# A nanobody against a Clostridium polyendosporum ATPase

The target is a histidine kinase-, DNA gyrase B- and HSP90-like ATPase from Clostridium polyendosporum, possibly just one domain of the protein. Its site is a largely helical surface, edged by strand, where hydrophobic side chains lie among polar and acidic ones.

Target sequence: MQGTFFTQHLNDDIVSVVENIVLSVADYVESKGISITFDIEIEEKVMAFDLDAMERIILNLLSNSIKFTSSGGSIEVNIYNKVNSIVIIEFSDIYN

Starting nanobody, 114 residues: QVQLQESGGGLVQAGGSLRLSCAASGSDSSGFMWGWYRQAPGKQREFVAISTVVRTYYAGSVKGRFTISRDNAKNTVYLQMNSLEPEDTAVYYCNVIHRLDDYWGQGTQVTVSA

Folding the sequences together gives this model.
């Protein structure tokens, strides 16, 4: 994708945006017997990002997690800084 | 399955207003993530407005002029478009994300004349 020509960036708190997207589908994921937990090291990070792309990535990761996580398992959403202000968002499957 | 029907497009003079509607059928809409996107001729489809369960987000080019709102009782989302400019001319698409699935309407044409 040539992002800078046609992409509308959101300038907002990426931590809050990720949480809101995950929480918007959490009831469905939990209906599959999978719990969701957050482990968030940073409270807030205002930055520019492509909201449409972010949504699609999160939904794809959650869809894959449902396919590969057994009922009774969990998904942990980790948000933290890595070296020089790179924000990392991880989805980890945790088996019982 | 979710089916979407847009309405409210048309021809309007610059500075005018339009309200787009998108009605959903086939599911209860209380958990929907709604979106409006647009595509002008020769350009890629772009984000306009998104309503999650808790917040709304707008593209910078429309912020302050457009308002997304939802009516869960009618399974309908709206896009109020004020202070329209010729650059807003596009086909506008309704989008829903429900249970990790992505649904799109057929689009409605908005044409803003100078």
């Amino acid at each position: 994708m040539q992002g800078t020509f046609f992409t509308q960036h959101l300038n907002d708190d990426i931590v809050s945006v990720v949480e809101n997207i995950v929480l918007s589908v959490a009831d469905y994921v939990e209906s599959k017997g999978i719990s969701i937990t957050f482990d968030i090291e940073i409270e807030e990070k205002v930055m520019a990002f492509d909201l449409d792309a972010m949504e699609r990535i999160i939904l794809n990761l959650l869809s894959n997690s449902i396919k590969f996580t057994s009922s009774g398992g969990s998904i942990e959403v980790n948000i933290y800084n890595k070296v020089n202000s790179i924000v990392i968002i991880e989805f980890s499957d945790i088996y019982n | 399955q979710v089916q979407l029907q847009e309405s409210g497009g048309g021809l309007v003079q610059a500075g005018g207003s339009l309200r787009l509607s998108c009605a959903a059928s086939g599911s209860d809409s209380s958990g929907f993530m709604w979106g409006w996107y647009r595509q002008a001729p020769g350009k890629q489809r772009e984000f306009v407005a998104i309503s999650t369960v808790v917040r709304t987000y707008y593209a910078g080019s429309v912020k302050g002029r457009f308002t997304i709102s939802r009516d869960n009782a009618k399974n309908t989302v709206y896009l109020q478009m004020n202070s329209l400019e010729p650059e807003d001319t596009a086909v506008y698409y309704c989008n829903v994300i429900h249970r990790l699935d992505d649904y799109w309407g057929q689009g409605t044409q908005v044409t803003v004349s100078a």

Every structure and every effect on binding described here was computed, not measured. Numbering runs sequentially along each chain and follows no antibody scheme. Substitutions are all in the binder, and each variant was built on the running best and compared with it.

## CDR3 and its neighbours across the helices

The first variant was p.Ile50Arg + p.Arg99Leu. In the binder, Ile50 of CDR2 had rested against target Leu51, and Arg99 of CDR3 against target Tyr28. The pair was predicted to destabilize the complex. No reliable pose emerged, so neither substitution could be singled out.

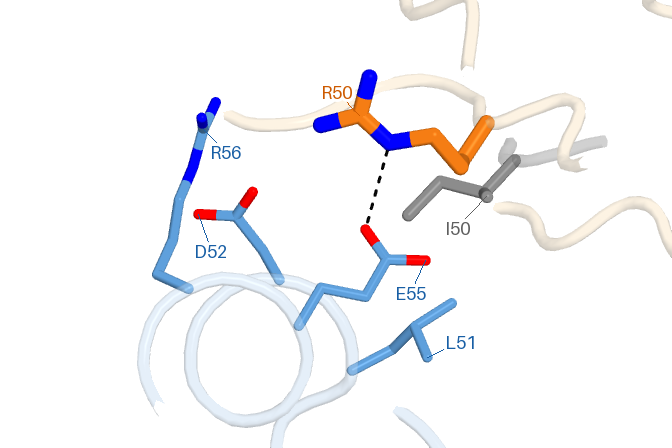
Position 50 in p.Ile50Arg near target Leu51, Asp52, Glu55 and Arg56, with the old side chain gray, the new one orange and the target's residues blue. The close-ups each come from a single predicted structure, whose polar contacts are dashed; the text goes by what most predictions agree on, which may be fewer bonds.

In p.Thr52Ile + p.Leu100Phe, the CDR2 threonine had only grazed target Asn20 and Ser24, while the CDR3 leucine had filled a mostly hydrophobic patch of target Val25, Tyr28, Leu59, Leu62 and Ser63. Destabilization was predicted here too. Both side chains grew, but without a dependable model the cause stayed unclear.

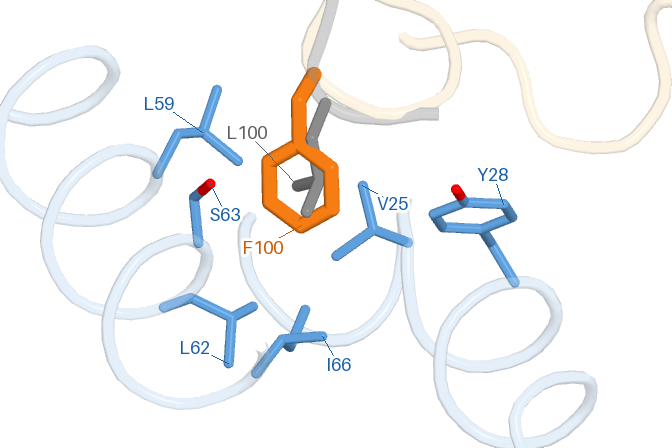
The p.Leu100Phe substitution beside target Val25, Tyr28, Leu59, Leu62, Ser63 and Ile66.

The variant p.Ala59Val + p.Leu100Thr changed that same leucine along with a CDR2 alanine lying against target Gln8. It was predicted to destabilize the complex and could not be placed with confidence. A short, polar threonine would probably cover the hydrophobic patch poorly, although the valine may have contributed.

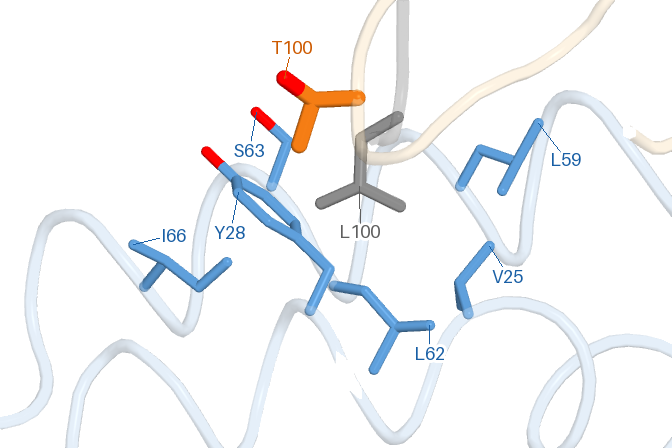
The p.Leu100Thr substitution, laid onto the earlier pose, with target Val25, Tyr28, Leu59, Leu62, Ser63 and Ile66.

Next, p.Arg99Tyr + p.Asp102Gly replaced the CDR3 arginine on target Tyr28 and the CDR3 aspartate that formed a salt bridge with target Arg56. The prediction was a large destabilization, with no trustworthy pose. Glycine cannot make that bridge and loosens a loop, either of which might have mattered.

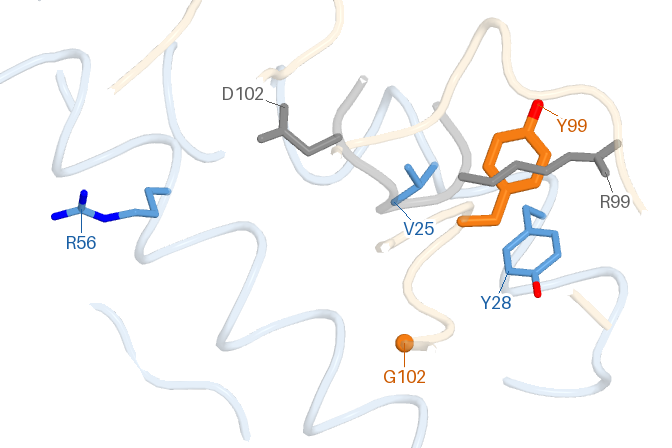
The p.Arg99Tyr + p.Asp102Gly substitutions with target Val25, Tyr28 and Arg56.

With p.Met33Thr + p.Asp102Trp, the same aspartate changed together with the CDR1 methionine that lay on target Ser24 and Glu55. The complex was predicted to be strongly destabilized, and its geometry was unresolved. Losing the charge at position 102 was a plausible common cause for both variants there, though it was never tested alone.

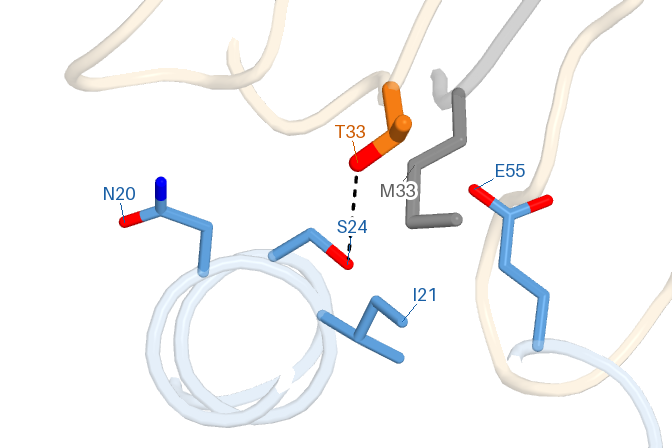
The p.Met33Thr substitution near target Asn20, Ile21, Ser24 and Glu55.

The combination p.Ile50Arg + p.Leu100Phe altered the binder's contacts with target Leu51 and with the hydrophobic patch around target Leu59. It was predicted to stabilize the complex and became the running best. Binder Arg50 kept the Leu51 contact and added a salt bridge to target Glu55, while Phe100 held the leucine's contacts and reached target Ile66. Elsewhere, target Gln8 traded its contacts with binder Glu46 for a hydrogen bond to the backbone of binder Phe47, and binder Val53 eased off target Ser24.

Charge pairing and fuller hydrophobic coverage probably suited this surface. Each substitution had already appeared in a pair that fared worse, so the accompanying change evidently mattered.

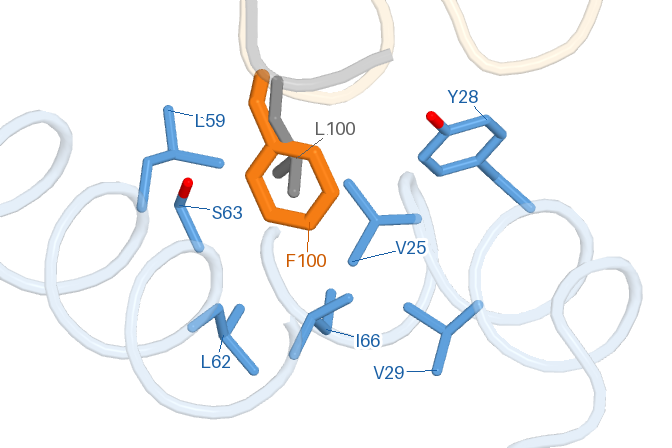
The p.Leu100Phe substitution among target Val25, Tyr28, Val29, Leu59, Leu62, Ser63 and Ile66.

## The strand edge and the flanks of the site

In p.Tyr57Ala + p.Ile97His, the CDR2 tyrosine had spanned target Leu10, Asp12, Val17 and Leu51 and hydrogen-bonded to target Asn20. The CDR3 isoleucine had touched target Leu59. A severe destabilization was predicted, and no credible pose was found. Alanine could hardly replace such a broad ring, although the histidine's share was unknown.

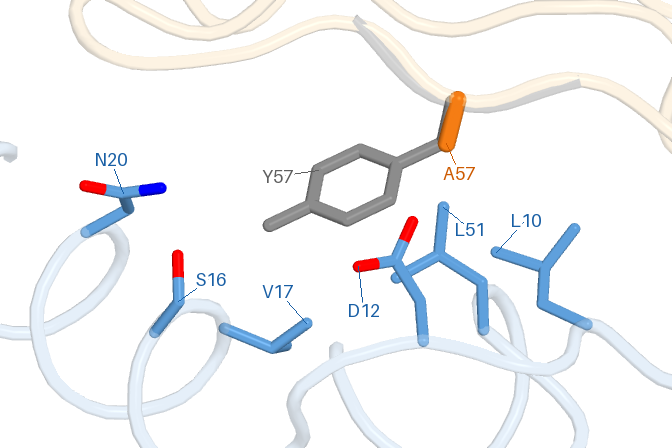
The p.Tyr57Ala substitution, laid onto the earlier pose, with target Leu10, Asp12, Ser16, Val17, Asn20 and Leu51.

The variant p.Gly31Asn + p.Ile97Thr changed a CDR1 glycine that skimmed target Ser24 and, again, the isoleucine on target Leu59. Together they were predicted to stabilize the complex, and both were carried forward. Binder Asn31 still only skimmed Ser24, and Thr97 just brushed target Glu55 and Leu59, so the contacts did not explain the gain.

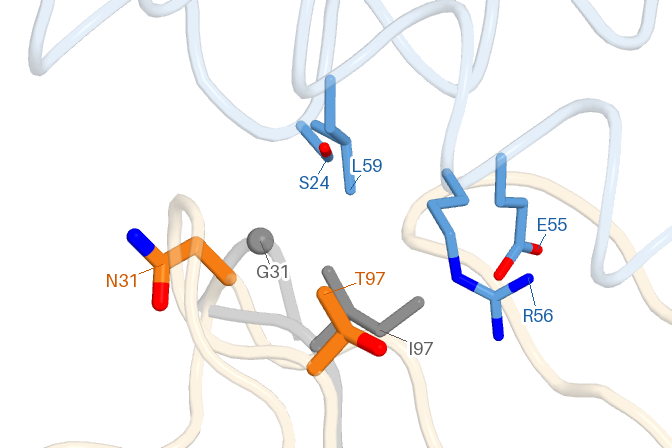
The p.Ile97Thr + p.Gly31Asn substitutions with target Ser24, Glu55, Arg56 and Leu59.

The single substitution p.Tyr58Leu replaced a CDR2 residue in marginal contact with target Leu10. Predicted stability was essentially unchanged, and the tyrosine stayed. Leucine was equally peripheral, suggesting that this position contributed little, and a new contact between binder Gln44 and target Thr4 brought no evident benefit.

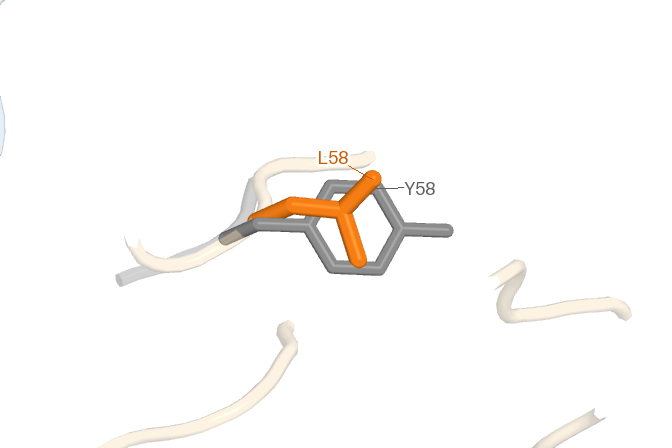
The p.Tyr58Leu substitution, with no target residue close enough to be drawn.

## The hydrophobic patch and the surface around target Glu55 and Asn20

The reversion p.Phe100Leu removed the ring that covered target Val25, Tyr28, Leu59, Leu62, Ser63 and Ile66. On its own it was predicted to destabilize the complex. Leucine fell short of Leu62 and Ile66, and added packing of binder Glu46 on target Gln8 and binder Arg50 on target Glu55 did not compensate. This isolated a contribution from phenylalanine, most likely through its longer reach.

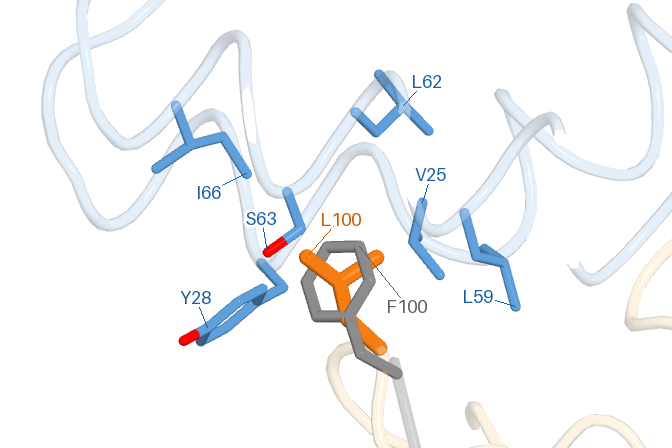
The p.Phe100Leu substitution with target Val25, Tyr28, Leu59, Leu62, Ser63 and Ile66.

In p.Met33Gln + p.Arg50Tyr, the methionine had lain on target Ser24, and the arginine had touched target Leu51 while pairing with target Glu55. The two were predicted to destabilize the complex greatly, leaving no reliable pose. Tyrosine could not supply the positive charge and glutamine is more polar than methionine, but their effects were inseparable.

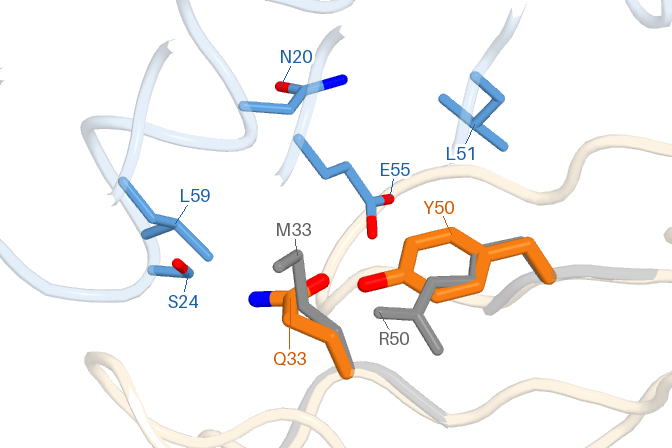
The p.Arg50Tyr + p.Met33Gln substitutions, laid onto the earlier pose, with target Asn20, Ser24, Leu51, Glu55 and Leu59.

The chemically conservative p.Arg50Lys + p.Phe100Tyr altered both the bridge to target Glu55 and the ring in the hydrophobic patch. A large destabilization was predicted, without a convincing pose. Keeping a positive charge and an aromatic ring was not enough, perhaps because lysine has different hydrogen-bonding geometry or because tyrosine brings a hydroxyl.

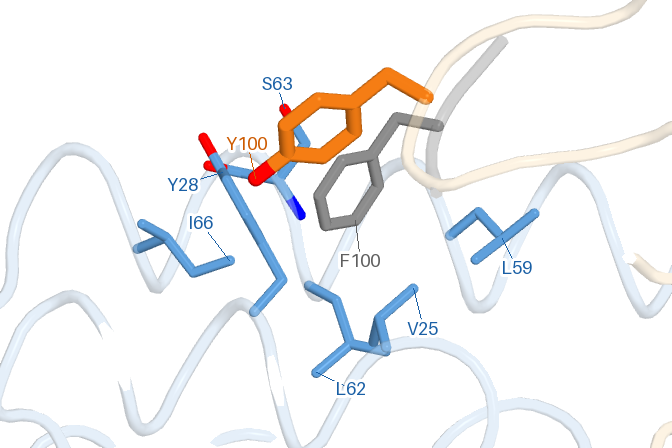
The p.Phe100Tyr substitution, laid onto the earlier pose, with target Val25, Tyr28, Leu59, Leu62, Ser63 and Ile66.

In CDR2, p.Arg55Met replaced an arginine that by then only brushed target Ser16 and Asn20. It was predicted to destabilize the complex. Methionine packed against target Asn20 and Ile21, but the whole binder shifted. Binder Met33, Tyr37 and Phe47 gained contacts with target Leu59, Arg56 and Asp52, respectively, while binder Phe47 and Arg50 left target Leu51 and binder Tyr57 left target Leu10. The local gain apparently cost better packing elsewhere.

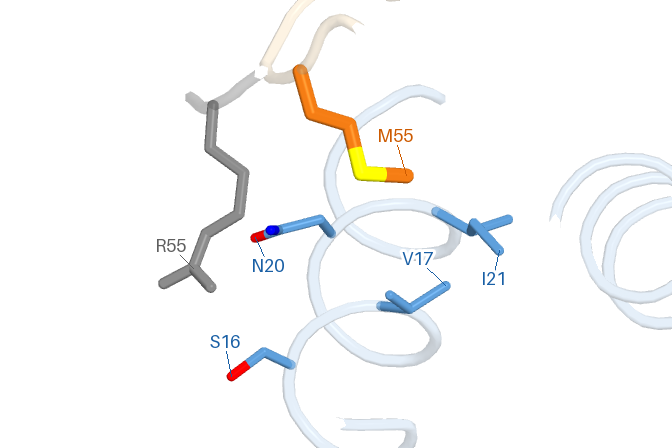
The p.Arg55Met substitution near target Ser16, Val17, Asn20 and Ile21.

Taken alone, p.Phe100Tyr added just a hydroxyl to the ring lying against target Leu59, Leu62, Ile66 and their neighbours. The complex was predicted to be sharply destabilized, and no dependable pose remained. The patch probably lacked room or a hydrogen-bond partner for the hydroxyl. This substitution could therefore account for the earlier result with Lys50, leaving the lysine's own effect unknown.

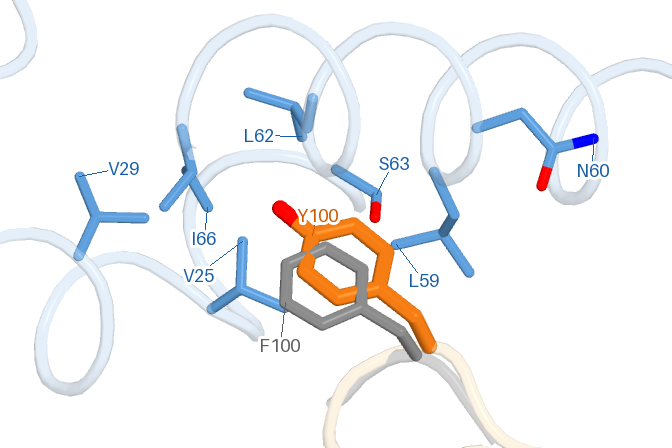
The p.Phe100Tyr substitution, laid onto the earlier pose, with target Val25, Val29, Leu59, Asn60, Leu62, Ser63 and Ile66.

## CDR2 and its neighbours, from the strand to the helices

The variant p.Met33Arg + p.Tyr57His changed the methionine on target Ser24 and the tyrosine that covered target Leu10, Asp12 and Val17 and hydrogen-bonded to target Asn20. It was predicted to destabilize the complex heavily, and its placement was uncertain. Histidine may have been too short and polar to stand in for tyrosine, or the new charge at position 33 may have fitted badly.

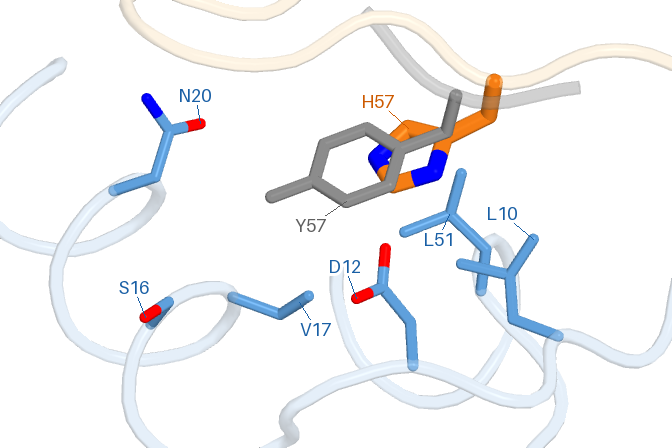
The p.Tyr57His substitution with target Leu10, Asp12, Ser16, Val17, Asn20 and Leu51.

In p.Arg50Ile + p.Thr97Tyr, the arginine had engaged target Leu51 and Glu55, and the threonine had lightly touched target Glu55 and Leu59. The prediction was again a large destabilization, with no pose to trust. Isoleucine gave up the salt bridge but had been accommodated in the starting design, so crowding by tyrosine may also have been involved.

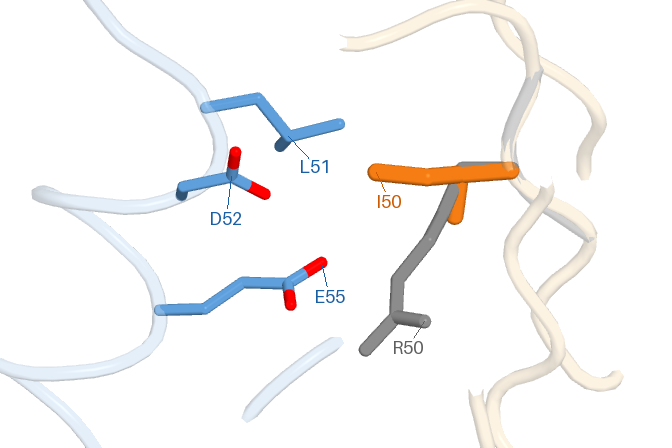
The p.Arg50Ile substitution, laid onto the earlier pose, with target Leu51, Asp52 and Glu55.

The CDR2 pair p.Val53Ile + p.Ala59Gly changed a valine that grazed target Ser24 and an alanine that no longer had a steady target contact. It left predicted stability about level and was not kept. Isoleucine packed more closely on Ser24 and glycine made no lasting contact, suggesting that both positions had some latitude.

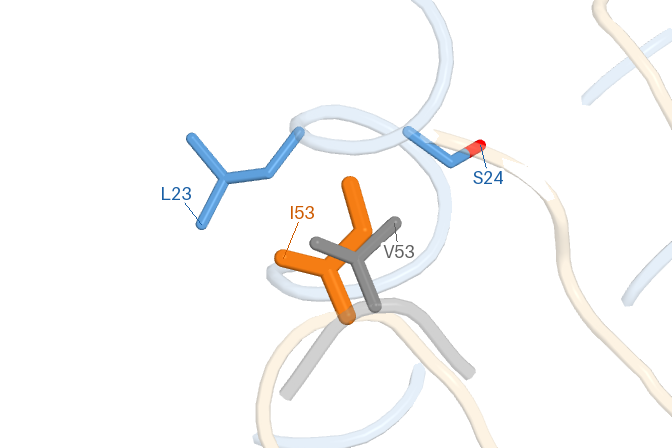
The p.Val53Ile substitution beside target Leu23 and Ser24.

By itself, p.Thr52Ile replaced a CDR2 threonine that scarcely reached target Asn20. It was predicted to stabilize the complex and was retained. Binder Ile52 packed on target Asn20 and Ile21, and binder Val53 settled against target Asn20 and Leu23 as binder Val54 withdrew from Asn20. A larger nonpolar side chain probably filled the space along this helix better. It had fared worse when paired with Phe100 in the starting design, so its benefit seemed to depend on the changes made since.

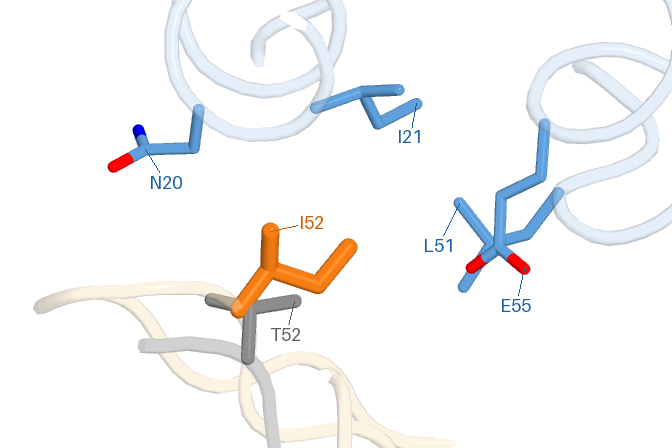
The p.Thr52Ile substitution with target Asn20, Ile21, Leu51 and Glu55.

## The whole interface

The best design overall carried p.Gly31Asn + p.Ile50Arg + p.Thr52Ile + p.Ile97Thr + p.Leu100Phe. Together these were predicted to stabilize the complex greatly relative to the start, though the modelled interface was only moderately confident.

Final sequence: QVQLQESGGGLVQAGGSLRLSCAASGSDSSNFMWGWYRQAPGKQREFVARSIVVRTYYAGSVKGRFTISRDNAKNTVYLQMNSLEPEDTAVYYCNVTHRFDDYWGQGTQVTVSA

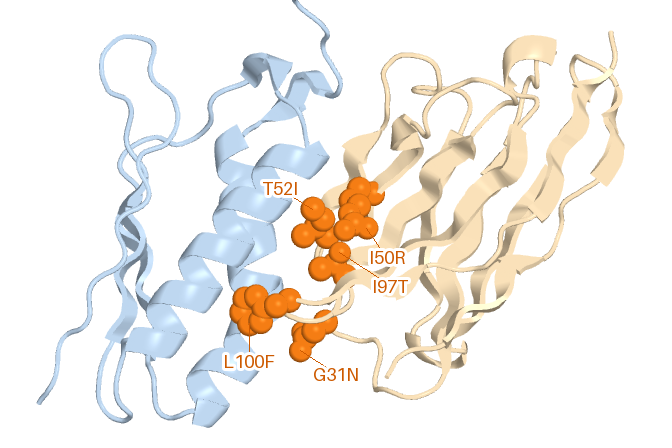
The whole final complex, with the target pale blue, the binder pale orange and the side chains that differ from the start as orange spheres.

The predictions favored hydrophobic packing on the helices, with charge pairing alongside. The clearest preferences, each tested alone, were for binder Phe100 in the patch around target Leu59, Leu62 and Ile66, Ile52 against target Asn20 and Ile21, and arginine over methionine at 55. In the final model, binder Arg55 formed a salt bridge with target Asp12 and a hydrogen bond with target Ser16.

Paired substitutions gave less direct support for binder Arg50 between target Leu51 and Glu55, Tyr57 over the strand edge, Met33 on target Ser24 and Glu55, and Arg99 on target Tyr28. Framework Tyr37 and Phe47 held target Asp52 and Leu51 but were never varied, while positions 53, 58 and 59 appeared tolerant of modest changes.

The predictions disfavored a hydroxyl-bearing or smaller side chain at 100 and, more tentatively, a smaller residue at 57, a bulky ring at 97 or loss of the aspartate at 102. They favored added packing where it improved coverage of the helices without pulling the binder off target Leu10 and Leu51.